# Reading a nanobody interface on an S23 ribosomal protein

The target is an S23 ribosomal protein from Prevotellaceae, or possibly one domain of it. Its binding site spans two helical stretches and their adjoining loops, mixing hydrophobic and charged side chains. All structures and binding outcomes here are computed predictions, and none has been measured in the lab.

Target sequence: MNSMKAPIFSFEKLKVWQKARSFHREVFRLTTSFPYEQNYALIPQIRRAALSVPSNISEGAGRLGSKEFVHFISIAYGSLMETMNQLILADDMGYVPEEMMVKLRLDVAEIARMLTALKKKVECGANKGDLMDF

Starting nanobody: QVQLQESGGGLVQAGGSLRLSCAASGYDISGNFVGWYRQAPGKEREFVAAIFGPGWIFYADSVKGRFTISRDNAKNTVYLQMNSLKPEDTAVYYCAAWVILGGRGNYYWGQGTQVTVSS

A model of the two together, with the target as the first chain:
């Protein structure tokens, strides 16, 4: 053997995972600009919350049962809301330019809608191959 | 100290193009927020475009498809390519950097460059 290309896992084909991956990267980059000394606790917490969004999507997609997938989608949604809360708190501290805050809110709203749609599709018994548009 | 210097403004006919430059000193634009704003006579200053990180770019709806923001990290300079210019694009164009000093961020502005689009 070998395949001349690296394997692609099913969760990588989920559009919501791709969006959450991009969101995590942007949050990580944003927090690099935050004041080091005054935001020690906030920086690691917001990074952890943002990372948990794509992490829970991928974990749910790896489970055999639909109920477990739905459970992990719900956890990802909670992590997304936790990240939104922490972005609001960072904005209150004056760490986020106004235009970036608007962009981040739009991204969160889009991912939230995608997670909700994916959850409903999985609850209705969709095959995992049918989820590539979510 | 953060200093921003805009250049490239001028008079141009409708449908024409201009390229604005914002040269920064005392502020590293690579990976940081830099935006373009404009103020027409009798109007409030409005957002035009911004760049952040390795290429996170955002445009106002009124300029999407006509304006392109870019940067040259080696020259510490941000650009605004303005195509298909309209008389309503007439304004003073300002460059701004987002800088966190004393634990709070603020915009730091250049002096502005006049763009005039004649019909």
């Amino acid at each position: 053997m070998n395949s001349m290309k690296a394997p692609i896992f099913s969760f990588e084909k989920l559009k919501v995972w791709q969006k959450a991956r991009s969101f995590h990267r942007e949050v990580f980059r944003l927090t690099t600009s935050f004041p080091y000394e005054q935001n020690y606790a906030l920086i690691p917490q917001i990074r952890r919350a943002a990372l948990s969004v794509p992490s829970n999507i991928s974990e749910g997609a790896g489970r055999l049962g639909s109920k477990e997938f739905v459970h992990f989608i719900s956890i990802a949604y909670g992590s997304l809301m936790e990240t939104m809360n922490q972005l609001i708190l960072a904005d209150d501290m004056g760490y986020v330019p106004e235009e970036m805050m608007v962009k981040l809110r739009l991204d969160v709203a889009e991912i939230a809608r995608m997670l909700t749609a994916l959850k409903k599709k999985v609850e209705c018994g969709a095959n995992k191959g049918d989820l590539m548009d979510f | 100290q953060v200093q921003l210097q805009e250049s490239g403004g001028g008079l141009v006919q409708a449908g024409g193009s201009l390229r604005l430059s914002c040269a920064a000193s005392g502020y590293d634009i690579s990976g940081n927020f830099v935006g373009w704003y404009r103020q027409a006579p009798g109007k409030e200053r409005e957002f035009v475009a911004a760049i952040f990180g390795p290429g996170w770019i955002f445009y106002a709806d009124s300029v999407k498809g006509r304006f392109t923001i870019s940067r040259d990290n080696a020259k510490n300079t941000v650009y605004l390519q303005m195509n298909s210019l309209k008389p309503e694009d007439t304004a003073v164009y300002y460059c701004a950097a987002w800088v966190i000093l004393g634990g709070r961020g603020n915009y730091y502005w250049g002096q502005g460059t006049q763009v005039t689009v004649s019909s």

Each variant makes one or more swaps in the nanobody and is compared with the running best, which at first is the starting design.

## 1. What does G103->R/G105->Y do?

In the binder's CDR3, G103 grazes target P35, M93 and Y95, while G105 forms a backbone-to-backbone hydrogen bond with target G94. The variant is far less likely to bind, by the model. It has no reliable placement on the target. Bulky side chains may disrupt this close approach, though the pair does not separate their effects.

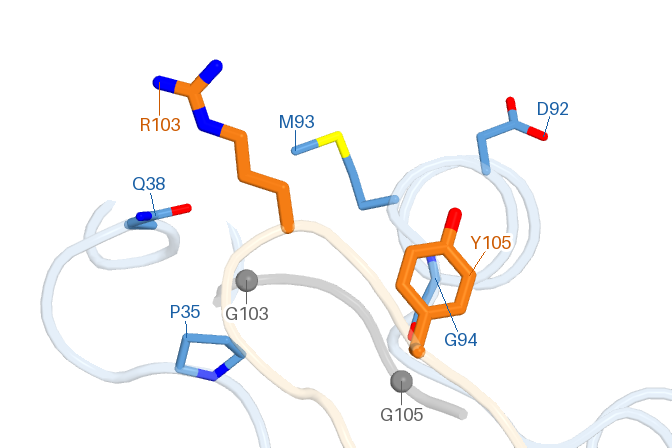
G103->R/G105->Y overlaid on the earlier pose, with old side chains gray, new ones orange, and target P35, Q38, D92, M93 and G94 blue. The close-ups each come from a single predicted structure, whose polar contacts are dashed; a bond that most other predictions lack is treated as absent in the text.

## 2. How does F58->L fare?

F58, in CDR2, rests against target K103. The swap is predicted to stabilize the complex and joins the running best. Leucine keeps the same contact, which suggests that an aromatic ring is unnecessary here but leaves the gain unexplained.

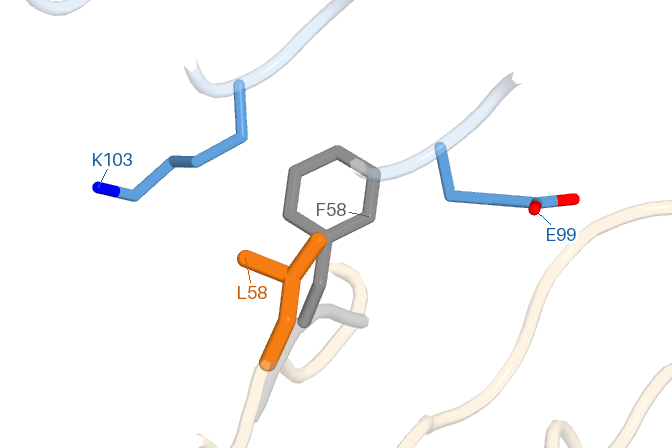
F58->L beside target E99 and K103.

## 3. What follows from Y107->H?

Y107, in CDR3, lies against target P97 and hydrogen-bonds to target E99 and the E98 backbone. This variant is predicted to bind more weakly. Histidine retains only the bond to E99, probably because its shorter side chain cannot span all three partners.

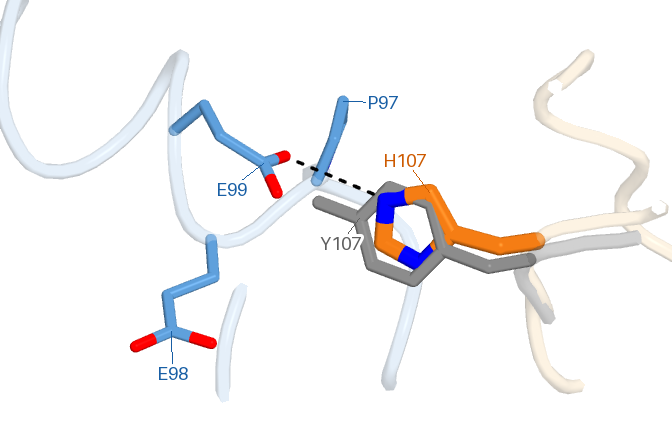
Y107->H with target P97, E98 and E99.

## 4. What about N106->R?

N106, also in CDR3, has no lasting contact with the target. Predicted binding is essentially unchanged, and the running best keeps asparagine. Arginine finds no partner either, so its charge seems to have little to act on.

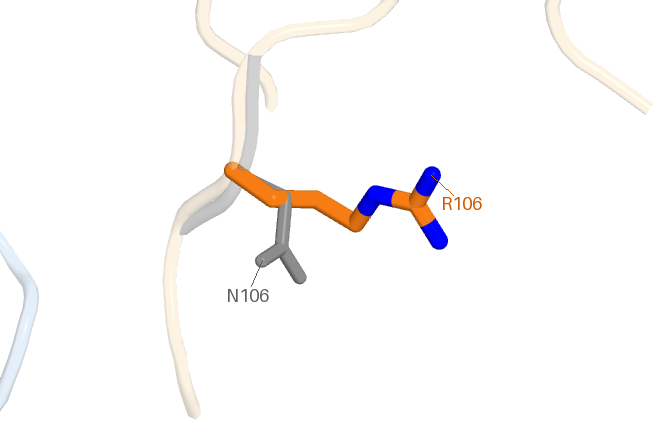
N106->R, with no target residue near enough to show.

## 5. What happens with W56->E?

In CDR2, W56 hydrogen-bonds to target E26 and presses against E26, M100 and K103. The swap is predicted to destabilize the complex severely. Glutamate gains a salt bridge to target R29 but sits near the negative E26. Lost packing and charge repulsion probably outweigh the new bridge.

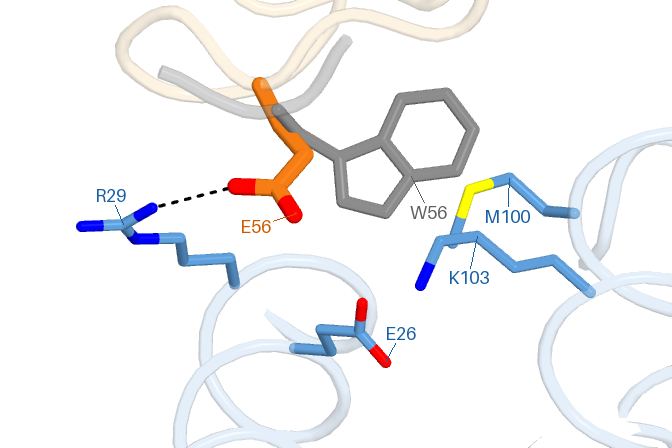
W56->E among target E26, R29, M100 and K103.

## 6. How does F33->L/P54->G compare?

F33, in CDR1, touches target P97, E99 and M100, and the backbone of P54, in CDR2, hydrogen-bonds to target R29. The variant is predicted to bind worse. L33 loses the E99 contact, while the G54 backbone bonds to target R25 and E26 instead. Neighboring contacts shift too, so either reduced packing or a rearranged CDR2 could be responsible.

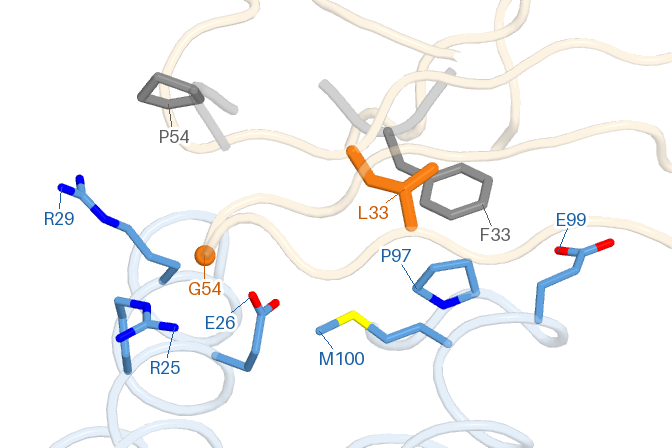
F33->L/P54->G with target R25, E26, R29, P97, E99 and M100.

## 7. What does W98->Y change?

The binder's W98, in CDR3, lies across target G94, Y95, V96 and P97. With tyrosine, the nanobody is predicted to bind much more weakly. The new ring loses Y95 and hydrogen-bonds to the G94 backbone. Accommodating its polar hydroxyl may pull the ring out of a favorable packing position.

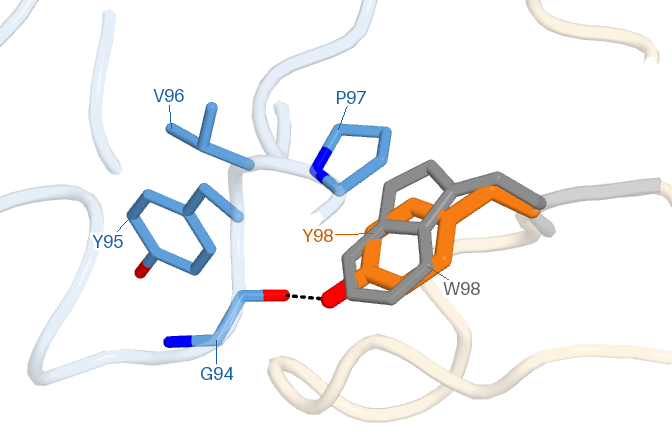
W98->Y against target G94, Y95, V96 and P97.

## 8. Where does F33->Y/G105->N lead?

Binder F33 contacts target P97, E99 and M100, and binder G105 bonds to the target's G94 backbone. By the model, this variant is much less likely to bind. Y33 forms a hydrogen bond to E99, but N105 loses steady contact and binder Y107 leaves P97. A displaced CDR3 is a plausible cause, although the two swaps are not separated.

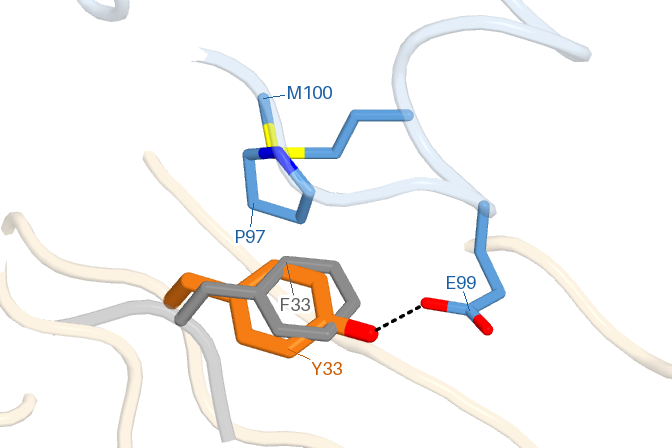
F33->Y near target P97, E99 and M100.

## 9. What is the effect of G105->H?

This time G105, the binder's backbone partner for target G94, changes alone. The variant is predicted to bind far worse, and no dependable bound arrangement emerges. Together with the earlier pairs that alter this position, it suggests that the backbone bond needs glycine's small size or flexibility.

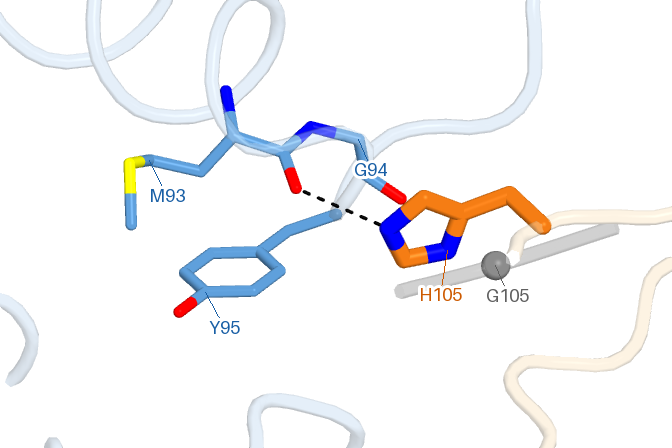
G105->H next to target M93, G94 and Y95.

## 10. How does P54->Q/I100->E turn out?

Binder P54 bonds through its backbone to target R29, while I100, in CDR3, nestles against target P35 and Y95. Binding becomes far less likely, by the model, and the nanobody's position is too uncertain to read contacts from. A charge on that hydrophobic patch may be costly, but so may the loss of proline's rigidity.

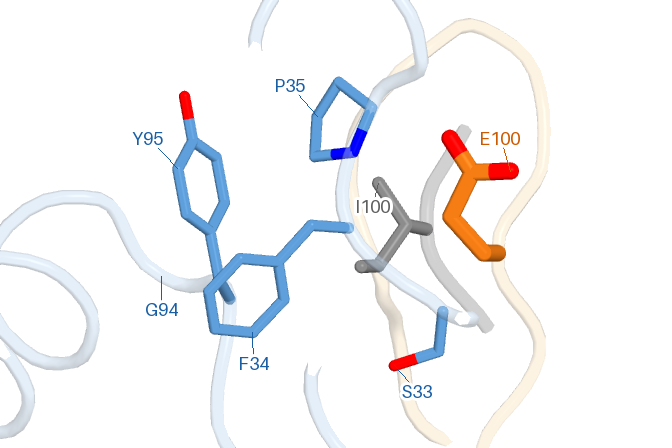
I100->E with target S33, F34, P35, G94 and Y95.

## 11. What comes of R104->N?

R104, in CDR3, only brushes target M93 and G94. The swap is predicted to destabilize the complex greatly. Asparagine brushes the same two residues, so these contacts do not explain the drop.

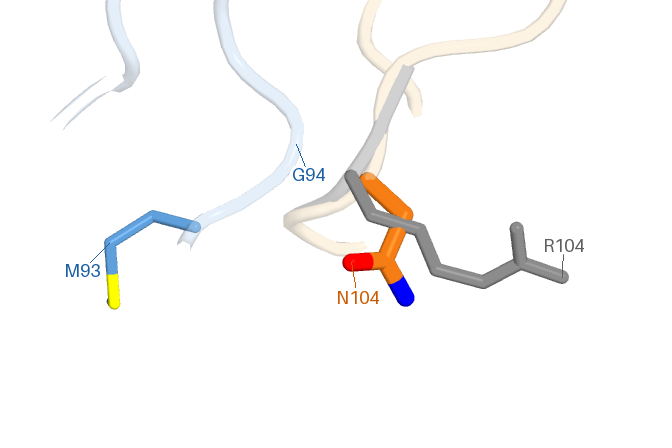
R104->N beside target M93 and G94.

## 12. What does F33->L do alone?

The ring of binder F33 meets target P97, E99 and M100. The leucine variant is predicted to bind more weakly. It keeps P97 and M100 but loses E99, suggesting that the broader ring fills this space better. This swap may therefore account for at least part of variant 6's decline.

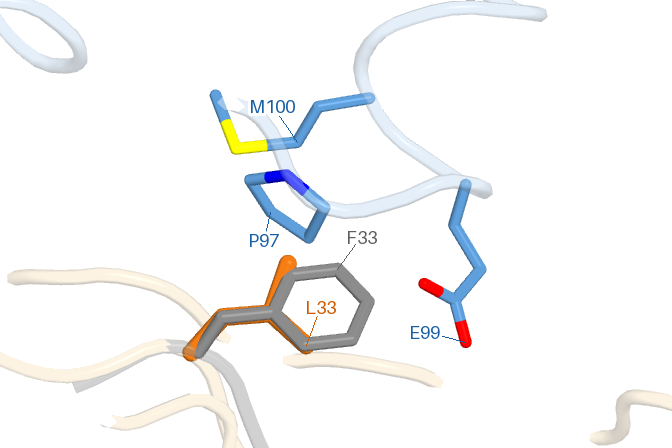
F33->L against target P97, E99 and M100.

## 13. What happens with G55->D/V99->I?

Neither G55 in CDR2 nor V99 in CDR3 touches the target consistently. The variant is predicted to bind more tightly, and both swaps enter the running best. D55 forms salt bridges with target R25 and R29, while I99 still has no steady partner. Charge pairing is the likeliest explanation, but an indirect contribution from isoleucine cannot be excluded.

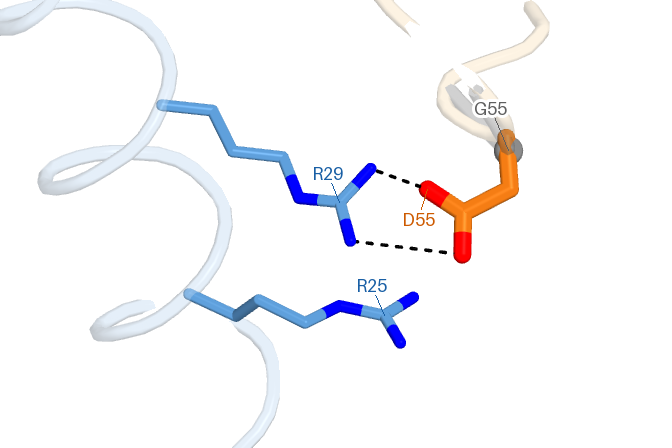
G55->D with target R25 and R29.

## 14. How does W98->F fare?

Binder W98 covers the target stretch from G94 to P97. With phenylalanine, the nanobody is predicted to bind better and becomes the running best. F98 keeps target Y95, V96 and P97, and binder R104 now settles against G94. A compact, nonpolar ring seems to suit this surface, and the contrast with tyrosine points to the hydroxyl as that variant's problem.

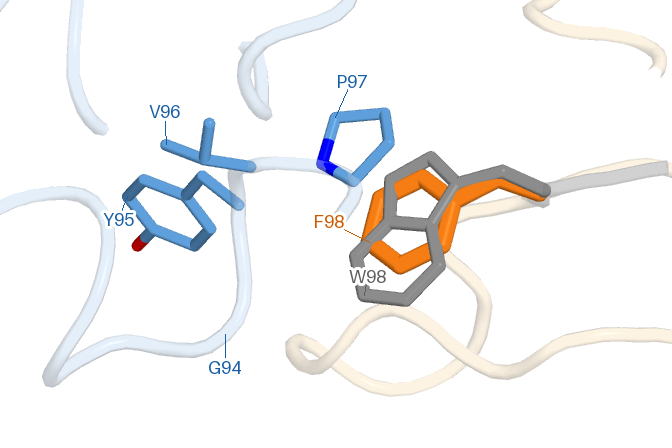
W98->F alongside target G94, Y95, V96 and P97.

## 15. What about I100->Y?

Binder I100 sits on target P35 and Y95. The swap is predicted to destabilize the complex. Tyrosine keeps both contacts and adds hydrogen bonds to target S33 and the Y95 backbone, but binder R104 loses a bond to the target's D92 backbone. Fitting the larger ring may disturb the rest of CDR3.

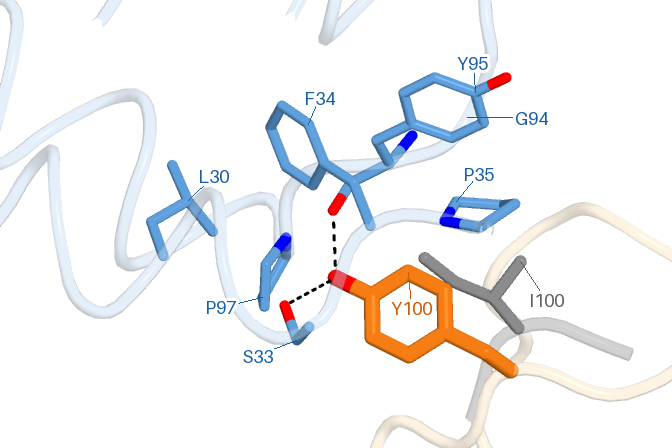
I100->Y among target L30, S33, F34, P35, G94, Y95 and P97.

## 16. What follows from F52->V/P54->E?

In CDR2, F52 reaches target R29, L30, S33 and M100, and P54 leans on R29. The variant is predicted to bind far more weakly. V52 retains only M100, E54 finds no stable partner, and binder W56 loses its hydrogen bond to target E26. Removing the ring, loosening the loop or both could explain this.

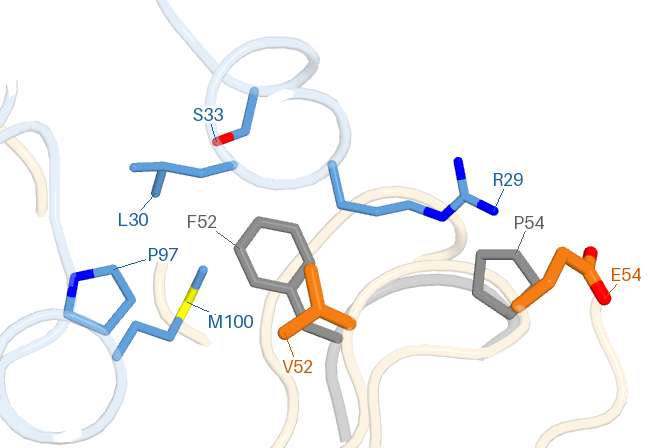
F52->V/P54->E with target R29, L30, S33, P97 and M100.

## What this target wants from a binder

The best design of the series carries G55->D/F58->L/W98->F/V99->I and is predicted to bind far better than the start, with a confidently modelled interface.

Final nanobody: QVQLQESGGGLVQAGGSLRLSCAASGYDISGNFVGWYRQAPGKEREFVAAIFGPDWILYADSVKGRFTISRDNAKNTVYLQMNSLKPEDTAVYYCAAFIILGGRGNYYWGQGTQVTVSS

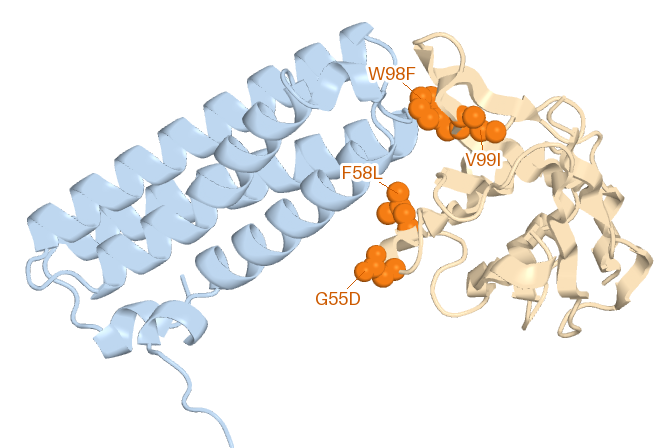
The final complex, with the target pale blue, the binder pale orange and side chains that differ from the start as orange spheres.

The predictions favor hydrophobic packing around target Y95, P97 and M100, supplied by phenylalanines at binder positions 33, 52 and 98 and isoleucine at 100. At binder position 58, leucine is preferred to phenylalanine. Binder W56 and Y107 combine broad rings with hydrogen bonds, and framework residues Y37 and F47, never varied here, meet target E99.

The favored design also places an aspartate at binder position 55, facing target R25 and R29. In CDR3 it keeps R104 and G105, which bond to the target backbone at D92 and G94.

The predictions argue against any side chain at binder position 105, tyrosine at 98 or 100, an acid at 56, and the smaller replacements tried at 33, 104 and 107. On this surface, a new hydrogen bond or salt bridge is not expected to help if it costs existing contacts.